# Substitutions in a minibinder against the chaperone NapD

The target is the chaperone NapD from a Candidatus Competibacteraceae bacterium, possibly a single domain of it: MSQNVHIASLVVLTQPDSWRTIHDAILALPGATVPASDPVGKLVVVLETETESDILSMTTQITAMKGVLTANLVYHQIEDAATLEEEL

The starting binder has 65 residues: SDELMELLIILIYLARKGRLSLKTMEEERERLKTLVENSEHKEEYQKALKEFEEAYFKRVEKENN

Predicted structure:
């Protein structure tokens, strides 16, 4: 039986001196990836979760990280897992 | 802040990773075309839109065969 997948993207602004630490901490979160980062303190984060509440919870966790200035949701989509391609 | 470029980066990434359904990619392509047409700095955005469309048309080709 197919499951829904919640796909969300955040733009995370950080203190420049903290960006790498925050990058690594975000990657430790389940379902999180960082397809783009800029040492000035700007990270593009993708969250792939089972529920919308997981997105809210993970966004709150990211916002609470030391050196994070903001974490703004910029994209959200719900997909049926059966309609997606396998990760390459 | 360049919100349109951030959206383009995100959608290109998701499309290339196969994390958007074909239906979603069709809908996002139409939305992106409108946003790019209405932007003041079209050349940079049109280049990024072509990258998204490349991923989209490759997916269309796979689905049709």

The site is a sheet of target strands with an adjoining acidic stretch. Binder helix 1 lies across the sheet, near target S9, V11, V44 and Y75. The following loop and helix 2 meet target E48, Y75, Q77, E79 and E85, and helix 3 also reaches E85.

All structures and effects here are computed, and none is confirmed by experiment. Each mutant is compared with the template, the best design up to that point.

## L7W

After L7W, the predicted affinity for the target is much lower. In helix 1, binder L7 rests against target Y75, whereas tryptophan finds no stable contact. Binder E28 also loses its hydrogen bond and packing with Y75, suggesting that the bulky indole disturbs the arrangement around that ring. The template keeps L7.

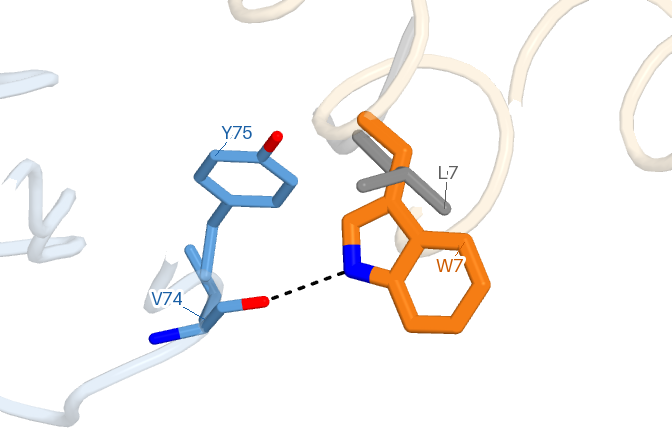
L7W beside target V74 and Y75, with the old side chain in gray, the new one in orange and target residues in blue. The close-ups each come from a single predicted structure, whose polar contacts are dashed; some don't hold up in repeat predictions, and the text doesn't count them.

## E28R

E28R moves predicted binding downward. From helix 2, binder E28 lies against target Y75 and hydrogen-bonds to it, while arginine only grazes Y75 and Q77. A carboxylate is a good acceptor for a tyrosine hydroxyl, a role arginine cannot fill. E28 stays.

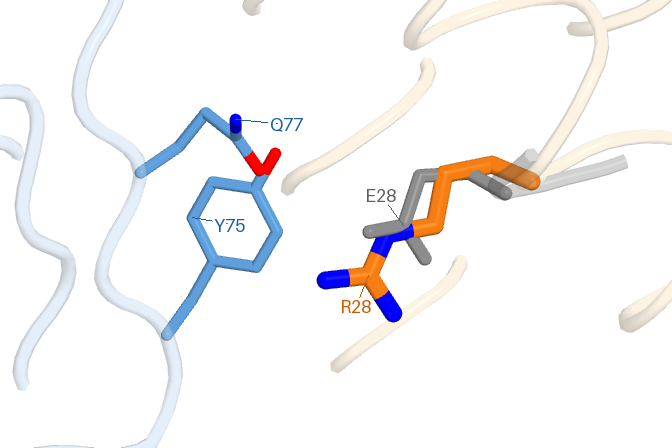
E28R with target Y75 and Q77.

## G18I

With G18I, the binder is predicted to hold the target less firmly. Binder G18, in the loop, makes a backbone hydrogen bond with target E85; isoleucine instead contacts target E87 and L88. Binder R59 gains a salt bridge to E87, but binder R19 and R59 lose their bonds to the target backbone at E85 and T83. The branched side chain probably displaces this stretch, and G18 is retained.

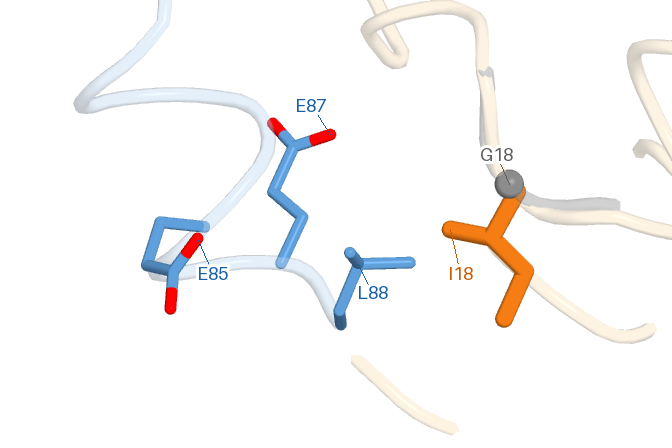
G18I with target E85, E87 and L88.

## I10E

For I10E, the computed change in binding is a decrease. Binder I10, in helix 1, sits against target S9, V44 and Y75. Glutamate adds a hydrogen bond to S9 but loses Y75. That loss, together with the cost of burying a charge near valine, may outweigh the new bond. The substitution is dropped.

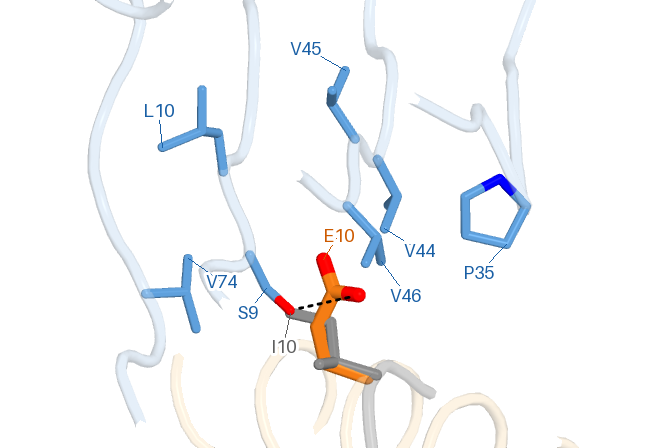
I10E among target residues including S9, V44, V46 and V74.

## E6D

After E6D, the predicted affinity is higher. Both acids at this helix 1 position touch target V11 and form a salt bridge with target K42. Elsewhere, binder R19 loses its bond to the target E85 backbone. These contacts do not explain the gain, although a shorter side chain may give up less freedom in forming the bridge. This mutant becomes the template.

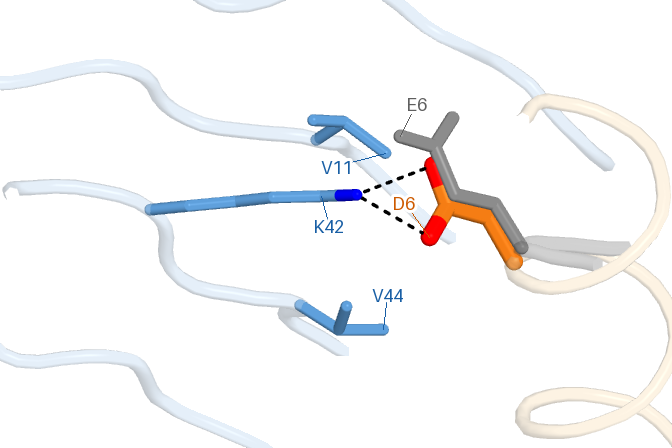
E6D with target V11, K42 and V44.

## L7E

The direction of predicted binding for L7E is downward. Binder L7 only brushes target Y75 in this template, and so does glutamate. As with tryptophan, however, binder E28 loses its hold on Y75. Leucine may matter mainly by maintaining the surroundings of that interaction, and it stays.

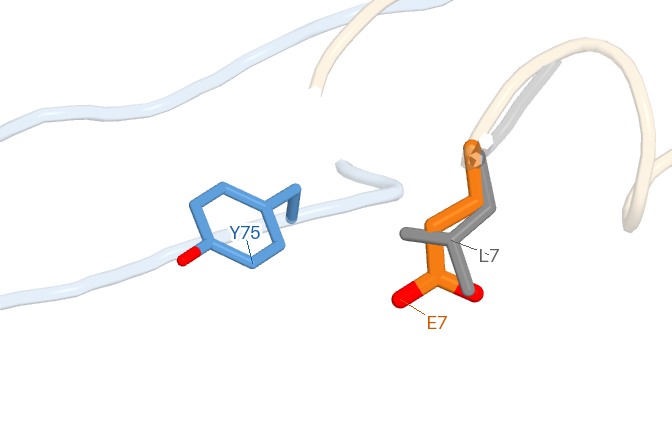
L7E beside target Y75.

## E28K

With E28K, the modelled binder grips the target less firmly. Lysine still lies against target Y75 but lacks the hydrogen bond, and binder R19 regaining its bond to the target E85 backbone does not compensate. Both basic replacements thus point to a need for an acceptor here. E28 is kept.

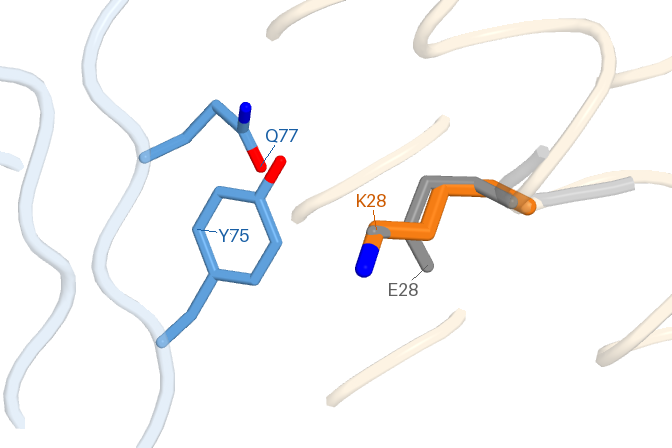
E28K with target Y75 and Q77.

## L7I and L11W

L7I with L11W gives a large decrease in predicted binding. The binder's new I7 just grazes target V74, while its W11 contacts target Y75 as L11 does in the template. Binder I10 and L14 lose Y75, and binder S21 loses its backbone bond to target E79. Crowding around the tyrosine is plausible, but the two effects cannot be separated. Neither substitution is kept.

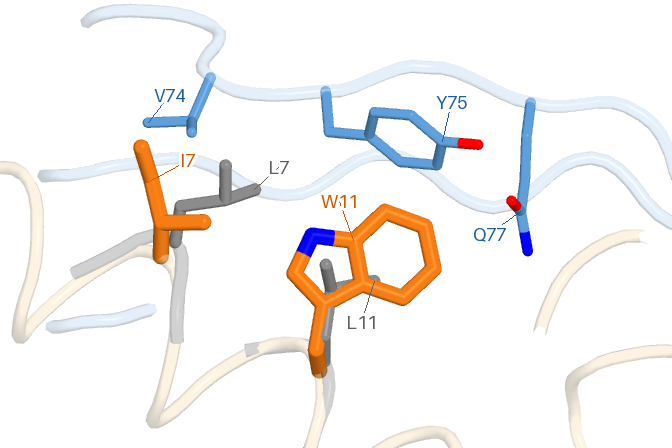
L7I and L11W with target V74, Y75 and Q77.

## L11T

After L11T, the expected affinity is lower. Threonine in helix 1 still touches target Y75, so the contact pattern alone offers no explanation. Being smaller, more polar and less suited to a helix than leucine, it may cover the ring less well. The template retains L11.

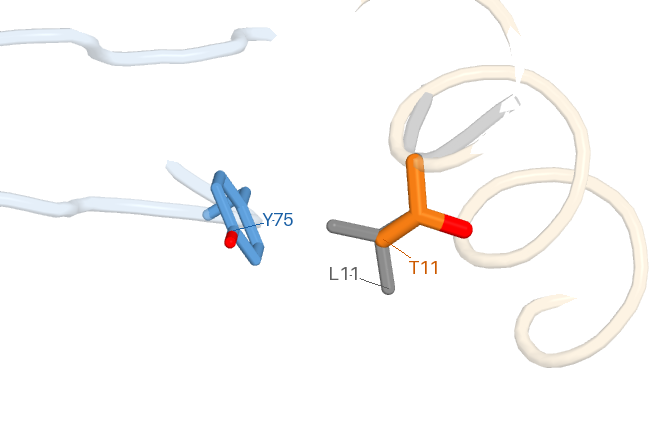
L11T beside target Y75.

## G18T and T24R

G18T with T24R shifts predicted binding downward. Binder position 18 loses its backbone bond to target E85 and only skims target L84. In helix 2, binder T24 touches target Q77 and hydrogen-bonds to target E79; arginine does neither, despite being opposite in charge to E79. Binder R19 finds new contacts, but binder S21 loses its backbone bond to E79. Either substitution could be responsible, and both are discarded.

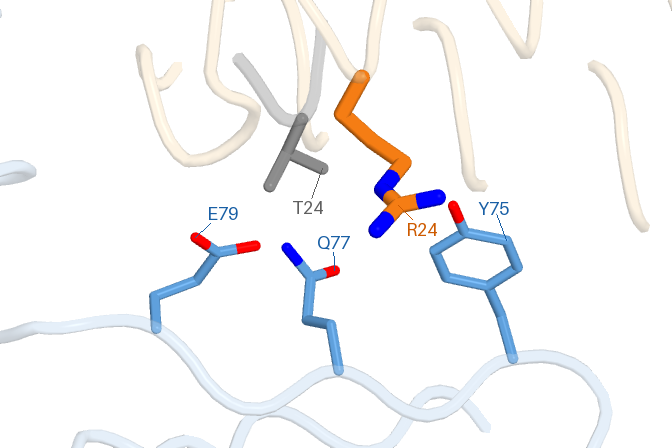
T24R with target Y75, Q77 and E79.

## K17E and L20Y

With K17E and L20Y, the binder is predicted to hold the target far less firmly. In the template, binder K17 at the end of helix 1 has no persistent contact, and binder L20 in the loop lightly touches target Y75, E79 and L84. The mutant cannot be placed reliably on the target, so its contacts are unknown. Repulsion from the acidic stretch or crowding of the loop could contribute, but both are conjecture. The template is unchanged.

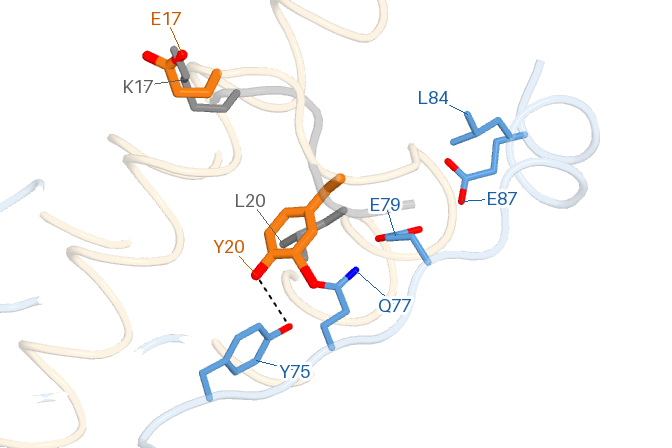
K17E and L20Y with target Y75, Q77, E79, L84 and E87.

## I10F

For I10F, computed binding decreases. Phenylalanine spreads over target S9, L10, V11, V44, V46 and V74 but, like glutamate, loses target Y75. Broader contact need not mean a better fit, and the ring may be too large for this space. It is not adopted.

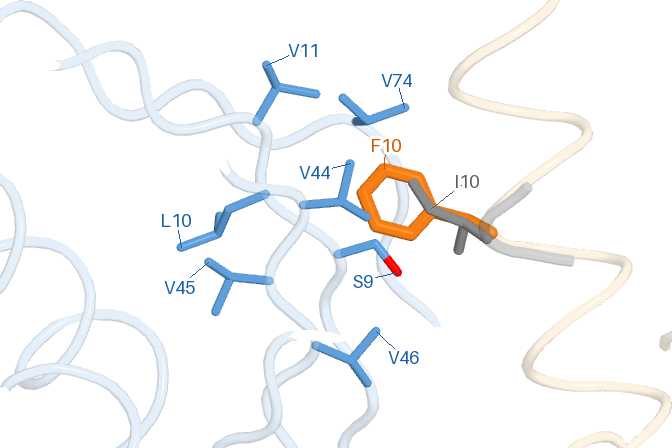
I10F among target S9, L10, V11, V44, V46 and V74.

## I10T and K62R

After I10T and K62R, the predicted affinity is higher. Threonine gives up target V44 but hydrogen-bonds to target S9 while keeping contact with target Y75. Branched like isoleucine, it plausibly adds a polar partner without upsetting the fit. In helix 3, binder R62 preserves the salt bridge that lysine makes with target E85. Neither substitution can be credited alone, and both enter the template.

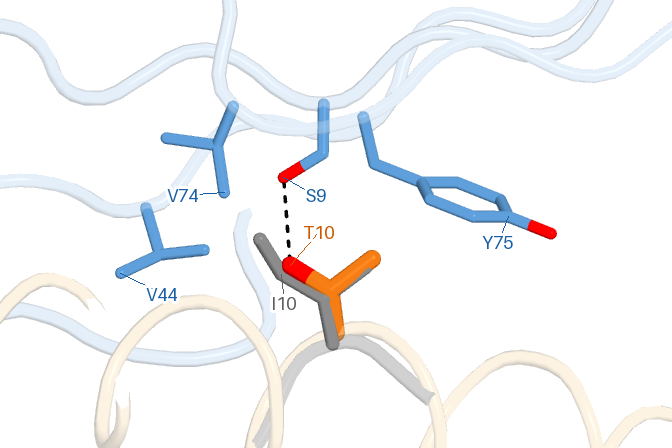
I10T with target S9, V44, V74 and Y75.

## K50D

K50D leaves predicted binding about the same. Neither lysine nor aspartate at this helix 3 position has a lasting contact with the target, which probably explains why the charge reversal is tolerated. The template keeps K50.

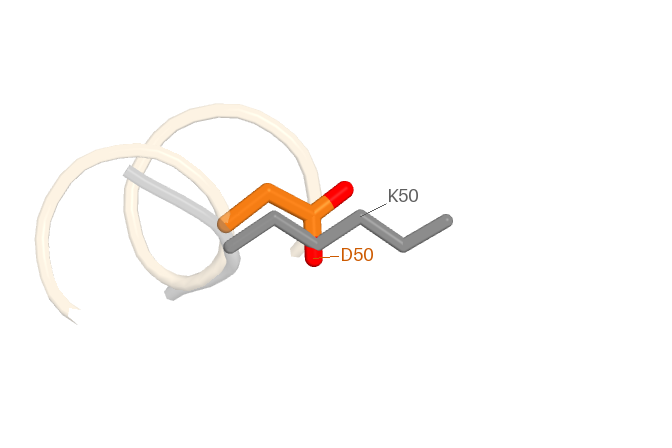
K50D, with no target residue near enough to be drawn.

## T10N and L11I

With T10N and L11I, the modelled hold on the target is much weaker. Asparagine keeps the hydrogen bond to target S9 but loses target Y75, which isoleucine at binder position 11 still touches. Binder Y13 also loses its hydrogen bond to target T33. The blame cannot be divided, but a bond to S9 evidently does not guarantee a good interface. Both substitutions are dropped.

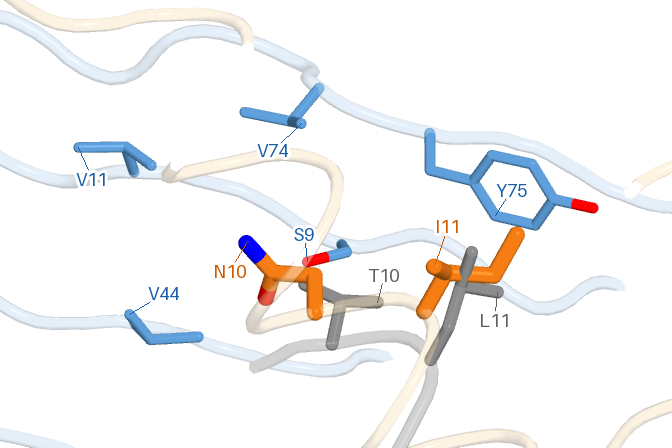
T10N and L11I with target S9, V11, V44, V74 and Y75.

## D6S and L7N

For D6S with L7N, the predicted change in binding is a decrease. Uncharged serine cannot keep the salt bridge to target K42. Asparagine trades contact with target Y75 for a hydrogen bond to the target V74 backbone, and binder L14 also leaves Y75. New contacts from binder E3 and I9 apparently fail to offset these combined losses. The template stands.

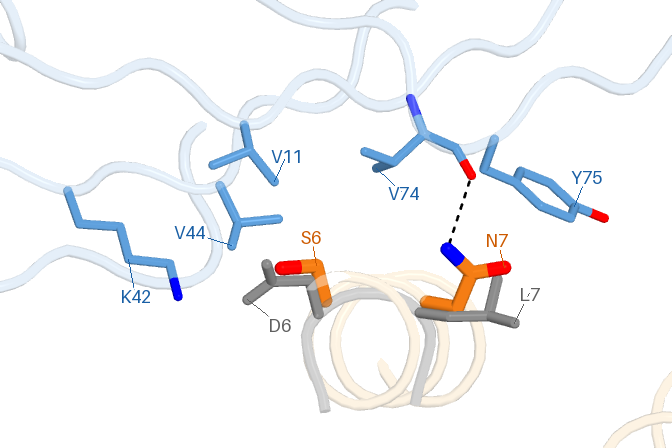
D6S and L7N with target V11, K42, V44, V74 and Y75.

## The final design

The best design carries E6D, I10T and K62R: SDELMDLLITLIYLARKGRLSLKTMEEERERLKTLVENSEHKEEYQKALKEFEEAYFKRVERENN

It is predicted to bind far better than the starting design, and its modelled interface is confident.

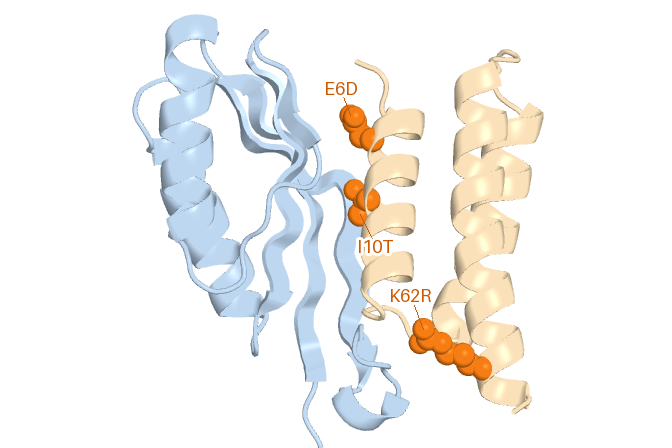
The final complex, with the target in pale blue, the binder in pale orange and side chains that differ from the start as orange spheres.

## What the target wants from a binder

The predictions favor a close fit around target Y75, with leucines at binder positions 7 and 11 and glutamate at 28 as a hydrogen-bond acceptor. Position 10 suits a compact, branched residue that stays against Y75. Threonine there also bonds to target S9, though it is tested only alongside K62R. Binder Y13 and L14 extend the contact across the sheet but are never varied.

Toward the edges, the predictions favor aspartate at binder position 6, facing target K42, and glycine at 18, whose backbone meets target E85. The final model also pairs binder K17, R19, R59 and R62 with target acids, and binder S21 and T24 with target E79; their individual contributions are untested.

The changes to avoid, according to these predictions, are bulky aromatics at binder positions 7 and 10, acids at either, a basic residue at 28 and branched side chains at 18. Shrinking L11 to threonine is also disfavored, whereas position 50, away from the interface, tolerates a reversed charge.